Side-chain changes in a nanobody designed against a nuclear transport factor 2 family protein

The starting design is a nanobody modelled with all three of its binding loops, CDR1, CDR2 and CDR3, against a nuclear transport factor 2 family protein from Rhizobium leguminosarum. Every structure and outcome here comes from computation, and none has been confirmed by experiment.

Target sequence: MQSSAAAILERWSEAERRGSALDLLEVLADQFVGVGPVGFVLSRETWVARFADGWAYESLVLDDVTFRGAGDWRIGVGTVSQEGVFQGRRTEGRFRATFVLDIGHGKVVAIQFTPIAEPPKTVKT

Starting nanobody: QVQLQESGGGLVQPGGSLRLSCAASGSISSYLQLGWYRQPPGKQREWVATIDKEGKLNYADSVKGRFAISRDNAKNTVYLQMNDLKPEDTAVYYCNAATFYFESWGQGTQVTVSS

Predicted complex (target, then binder):
Amino acid sequence: MQSSAAAILERWSEAERRGSALDLLEVLADQFVGVGPVGFVLSRETWVARFADGWAYESLVLDDVTFRGAGDWRIGVGTVSQEGVFQGRRTEGRFRATFVLDIGHGKVVAIQFTPIAEPPKTVKT
Amino acid sequence: QVQLQESGGGLVQPGGSLRLSCAASGSISSYLQLGWYRQPPGKQREWVATIDKEGKLNYADSVKGRFAISRDNAKNTVYLQMNDLKPEDTAVYYCNAATFYFESWGQGTQVTVSS
């Protein structure tokens, strides 16, 4: 089912890919909180400021997003894969992401990224 | 990822002082946190000191009052001033820089405190 939750996350992911402060401020709730994959807690302002601090995406892909919750609230869980550049150096990461969504107001209220542990390389023999 | 290179380690007598430097290949003003860690012989790496983007300083209890972390954003350099050094301060000292997405580590500089 295509839902309001999916539409909110699409707006968020497009704003992230573009590095657009204006688009992020429209989709992030006033009380937004984000927790990055290294464990830092960011306000709405500092989350948006990442791009002025030198971050730029080359790609951002959300996969396998499932939703739960009722009423005006949803929790989304999925995989975020990103490639980016910071101060001229390429980086990449794959994270389990949790989103708290207020679908009544069309906002992302919270995000947390957790690094996905790499499985051991499979040995055929 | 920014490259970090530590310098200033060496052999020093108990009670002596050293200043470690960590030169970054890029701007450090955009980092959420800069820090020093150390790995004593035969032990796991442990936290020593951090300075965040707003300039807030934090220290491990074992070094409070003896060590001071600082930074020079214009020179892209982080410092650790180590005073009143003790044999238990003997370790490889590592510089760390962390962003929202990742952290980077230097290769380390050896500090040996011995009579």

Residues are numbered sequentially along each chain, without an antibody numbering scheme. In the binder's CDR3, Phe100 lies among the target's Pro37, Leu42, Trp47, Arg50 and Phe113, while Tyr101 rests on target Trp55 and hydrogen-bonds to Arg50 and Tyr57. CDR1 touches the target's Phe40, Asp53, Phe86 and Gln87, and Lys53 of CDR2 forms a salt bridge with target Asp53. Each variant is compared with the parent sequence, meaning the best design up to that point.

What happens with lysine in place of the binder's Tyr101? The result is a large predicted loss. Tyrosine offers a ring to target Trp55 and hydrogen bonds to Arg50 and Tyr57, whereas lysine is flexible and positively charged. It may be a poor neighbour for an arginine, but the variant cannot be placed reliably on the target, so its contacts are unknown.

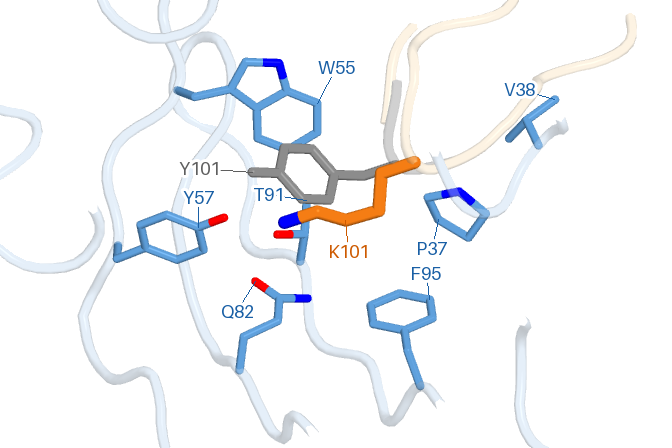
Lysine (orange) in place of Tyr101 (gray), with target residues including Trp55, Tyr57 and Gln82 in blue. Throughout, dashed lines are the polar contacts of just the one model drawn; the text counts only contacts that most of the models share.

How does the binder fare with threonine in place of Phe100? This is a predicted gain, and the variant becomes the parent sequence. Threonine still touches target Leu42 and Arg50 but gives up the ring's contacts with Gly36, Pro37, Trp47 and Phe113. Binder Tyr101 now reaches target Phe113, and binder Phe102 and Glu103 meet target Arg89 and Val38 respectively, although binder Gln1 loses its backbone hydrogen bond to Arg89. The smaller side chain may let the rest of CDR3 settle more closely.

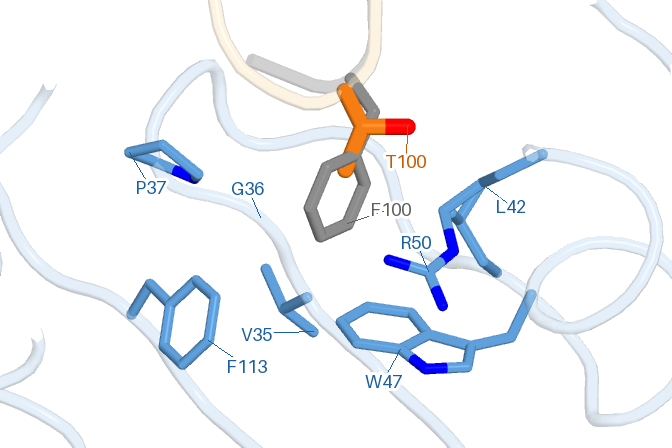
Threonine in place of Phe100, near target Pro37, Leu42, Trp47, Arg50 and Phe113.

What does asparagine in place of the binder's Tyr101 do? It brings a large predicted loss. In this parent the tyrosine fits among target Pro37, Trp55, Gln82 and Phe113 while bonding to Arg50 and Tyr57. Asparagine keeps only the Trp55 contact, and is probably too short to reach those polar partners.

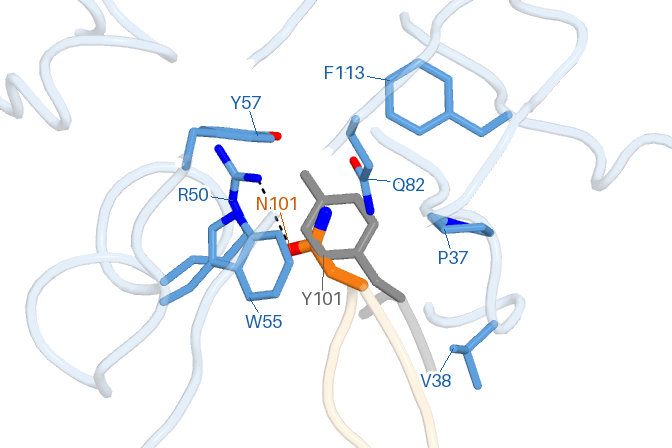
Asparagine in place of Tyr101, with target Arg50, Trp55, Tyr57 and Phe113.

And arginine in place of Tyr101? A large loss is predicted here too. The model gives no dependable arrangement of the complex to compare with tyrosine's packing and hydrogen bonds. Arginine has the length that asparagine lacks, but its charge may be unwelcome beside target Arg50.

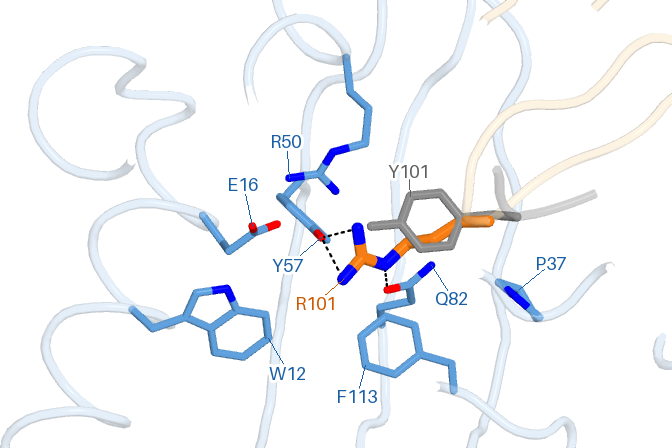
Arginine in place of Tyr101, with target Trp12, Glu16, Arg50 and Tyr57.

What follows from valine in place of Leu32, in CDR1? The variant suffers a large predicted loss. Leucine lies against the hydrophobic Phe40 and Leu42 of the target, and valine, a carbon shorter, may fail to reach them. That remains a guess, because the variant's position on the target is uncertain.

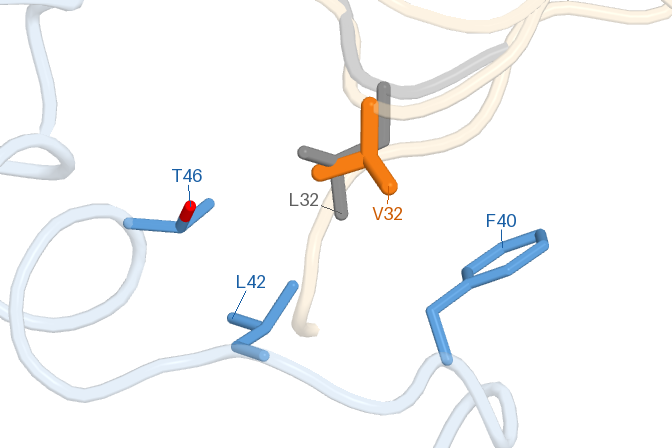
Valine in place of Leu32, beside target Phe40, Leu42 and Thr46.

How about phenylalanine in place of Lys53, in CDR2? The predicted loss is large. The lysine's salt bridge to target Asp53 disappears, and the ring leans on target Thr46 instead. That nonpolar contact appears to be a poor exchange for a pair of opposite charges.

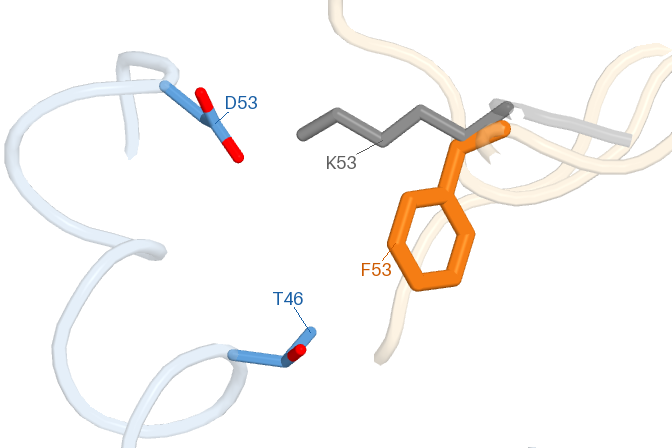
Phenylalanine in place of binder Lys53, with target Thr46 and Asp53.

What is the effect of tryptophan in place of Thr99, in CDR3? It yields a predicted gain and is carried forward with Thr100 in the parent sequence. Threonine touches only target Phe86. Tryptophan keeps that contact, extends to Arg50 and Trp55, and hydrogen-bonds to Asp53. Its broad ring seems to cover surface that threonine leaves open, outweighing some packing lost by binder Ser30, Thr100 and Phe102.

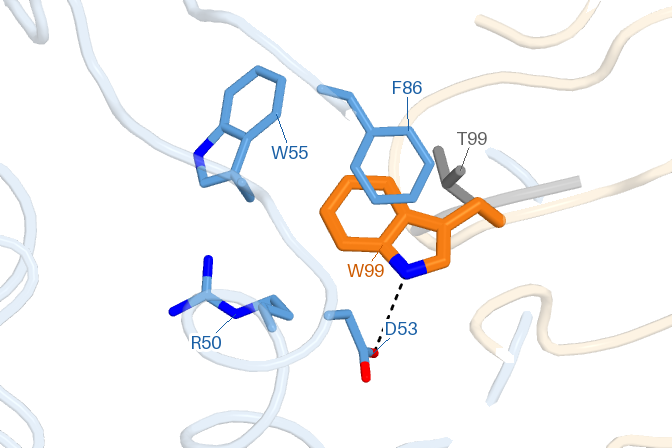
Tryptophan in place of Thr99, among target Arg50, Asp53, Trp55 and Phe86.

How does this parent respond to phenylalanine in place of Tyr101? It shows a predicted loss. The ring still meets target Pro37 and Phe113 and now lies against Trp47 and Arg50, but without the hydroxyl the hydrogen bonds to Arg50 and Tyr57 are gone. Binder Ser30 and Lys53 also lose their polar links to target Asp53, suggesting that the hydroxyl helps position more than its own loop.

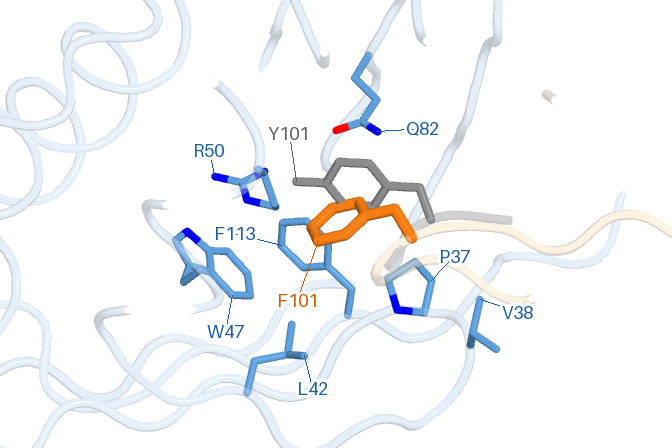
Phenylalanine in place of Tyr101, with target Pro37, Trp47, Arg50 and Phe113.

What does arginine in place of Tyr101 do now that the binder carries Trp99? Once more the predicted loss is large, and the complex is too uncertain for contacts to be read. The added tryptophan apparently cannot make up for removing the tyrosine's ring and hydrogen bonds.

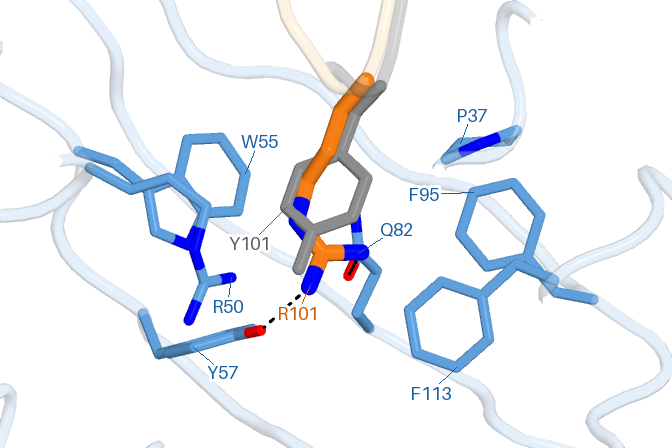
Arginine in place of Tyr101, with target Arg50, Trp55, Tyr57 and Phe95.

What about valine in place of the binder's Thr100? The prediction is essentially unchanged, and threonine stays. Both side chains touch target Arg50. They share a small, branched shape, but valine has no hydroxyl, so shape probably matters more than polarity here.

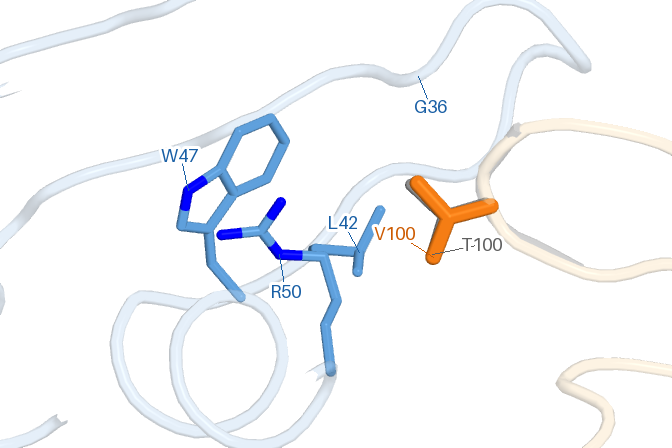
Valine in place of Thr100, near target Gly36, Leu42, Trp47 and Arg50.

How does valine in place of the binder's Trp99 turn out? A loss is predicted. Like the original threonine, valine reaches only target Phe86, leaving Arg50, Asp53 and Trp55 behind. Binder Ser30 regains its contact with Phe86, which does not appear to replace the reach of the large ring.

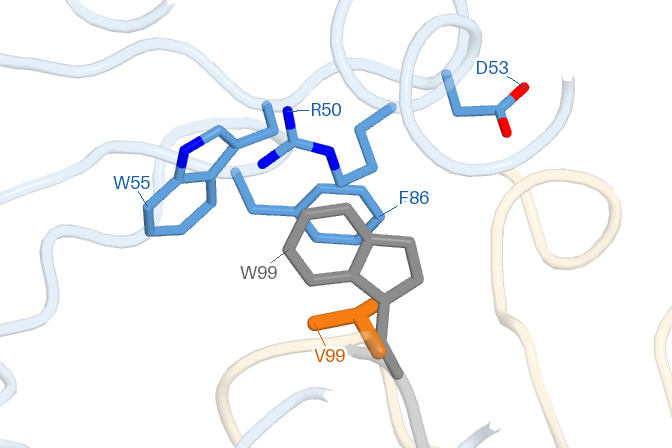
Valine in place of Trp99, with target Arg50, Asp53, Trp55 and Phe86.

What comes of tyrosine in place of Ser27, in CDR1? Neither a gain nor a loss is predicted, so serine remains. The hydrogen bond to target Gln87 uses the binder's backbone and survives the change. The new ring also touches Gln87, and binder Ser30 bonds to it, without evident benefit.

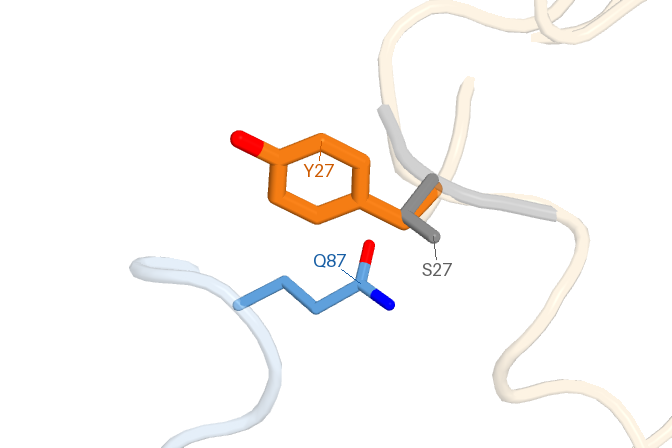
Tyrosine in place of Ser27, beside target Gln87.

Where does glutamine in place of Thr100 leave the binder? It ends with a predicted loss. Glutamine lies against target Leu42 and Trp47 instead of Arg50, and binder Trp99 loses its hydrogen bond to target Asp53. Taken with phenylalanine and valine, this suggests that position 100 suits a compact side chain.

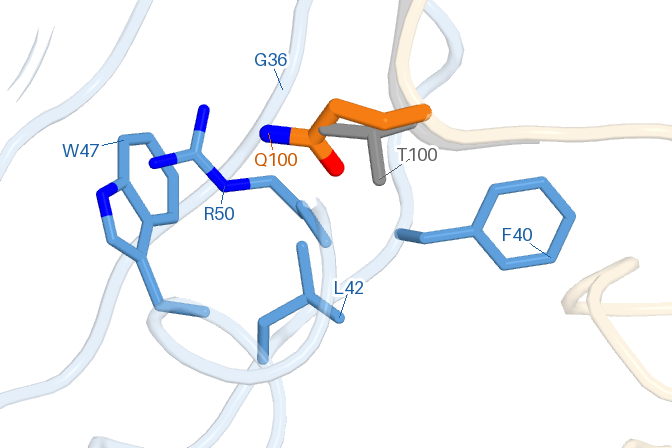
Glutamine in place of Thr100, near target Phe40, Leu42, Trp47 and Arg50.

What if the binder has histidine in place of Tyr101? The change gives a predicted loss. Histidine preserves the hydrogen bond to target Arg50 and the packing with Trp55 and Phe113, but misses Tyr57, Pro37 and Gln82. The bond from binder Trp99 to target Asp53 also goes. A smaller polar ring seems to do only part of tyrosine's job.

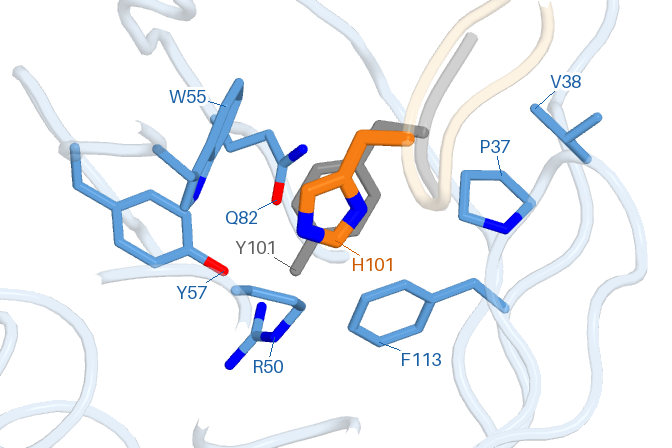
Histidine in place of Tyr101, with target Arg50, Trp55, Tyr57 and Phe113.

How does histidine in place of Ser30, in CDR1, compare? It is predicted to be about level with the parent sequence and is not kept. Serine hydrogen-bonds to the backbone of target Asp53, and histidine also bonds to that residue while touching Gln87. Other shifts may cancel out: binder Ser25 gains a bond to target Arg89, while binder Ser27 and Trp99 lose theirs to target Gln87 and Asp53.

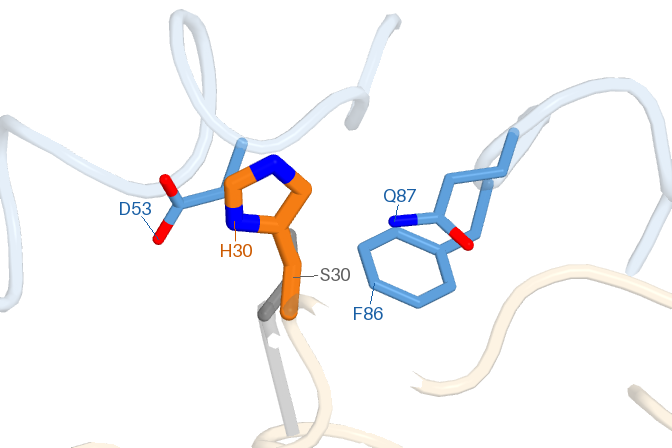
Histidine in place of Ser30, near target Asp53, Phe86 and Gln87.

And alanine in place of Ser30? The prediction hardly moves, and the parent sequence stands. Alanine still touches target Asp53, but the hydrogen bonds to it from binder positions 30 and 99 are both absent. Neither seems essential, which implies that Trp99 helps mainly through packing.

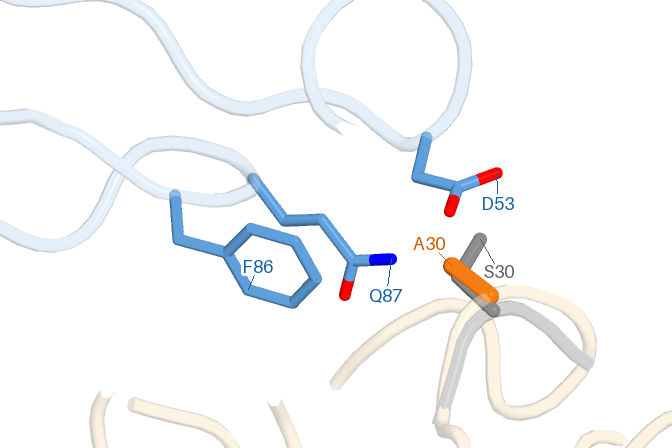
Alanine in place of Ser30, near target Asp53, Phe86 and Gln87.

What results from isoleucine in place of Tyr31, in CDR1? This is a predicted loss. Either residue touches target Phe86, and binder Val2 now does too. Binder Trp99 loses its bond to target Asp53, but other variants tolerate that, so the contacts do not clearly explain the outcome. A flat ring may simply fit Phe86 better.

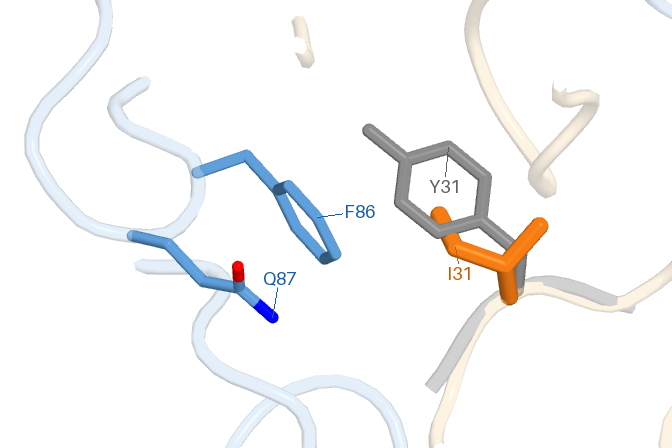
Isoleucine in place of Tyr31, beside target Phe86 and Gln87.

The best design overall carries tryptophan in place of Thr99 and threonine in place of Phe100. It represents a large predicted gain over the start, and its interface is modelled with moderate confidence.

Final nanobody: QVQLQESGGGLVQPGGSLRLSCAASGSISSYLQLGWYRQPPGKQREWVATIDKEGKLNYADSVKGRFAISRDNAKNTVYLQMNDLKPEDTAVYYCNAAWTYFESWGQGTQVTVSS

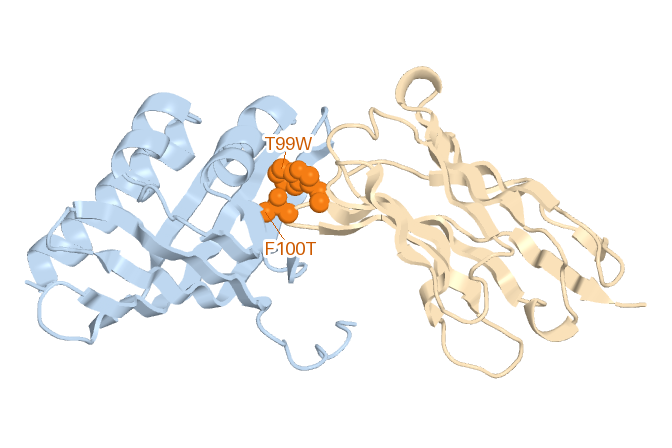
The whole final complex, with the target in pale blue, the binder in pale orange and the changed side chains, Trp99 and Thr100, as orange spheres.

What, then, does this target want from a binder? The predictions favor a CDR3 with a large aromatic at 99 to span target Arg50, Trp55 and Phe86, a small branched threonine or valine at 100, and tyrosine at 101, combining ring packing with hydrogen bonds to target Arg50 and Tyr57. In the other loops they favor Tyr31 against target Phe86, Leu32 against target Phe40, and a positive Lys53 opposite target Asp53. Binder positions 27 and 30 tolerate the changes tried. The changes they disfavor are shrinking 99, enlarging 100, removing the ring at 31, shortening 32, giving up the charge at 53, and replacing Tyr101, especially with a short polar or positively charged side chain.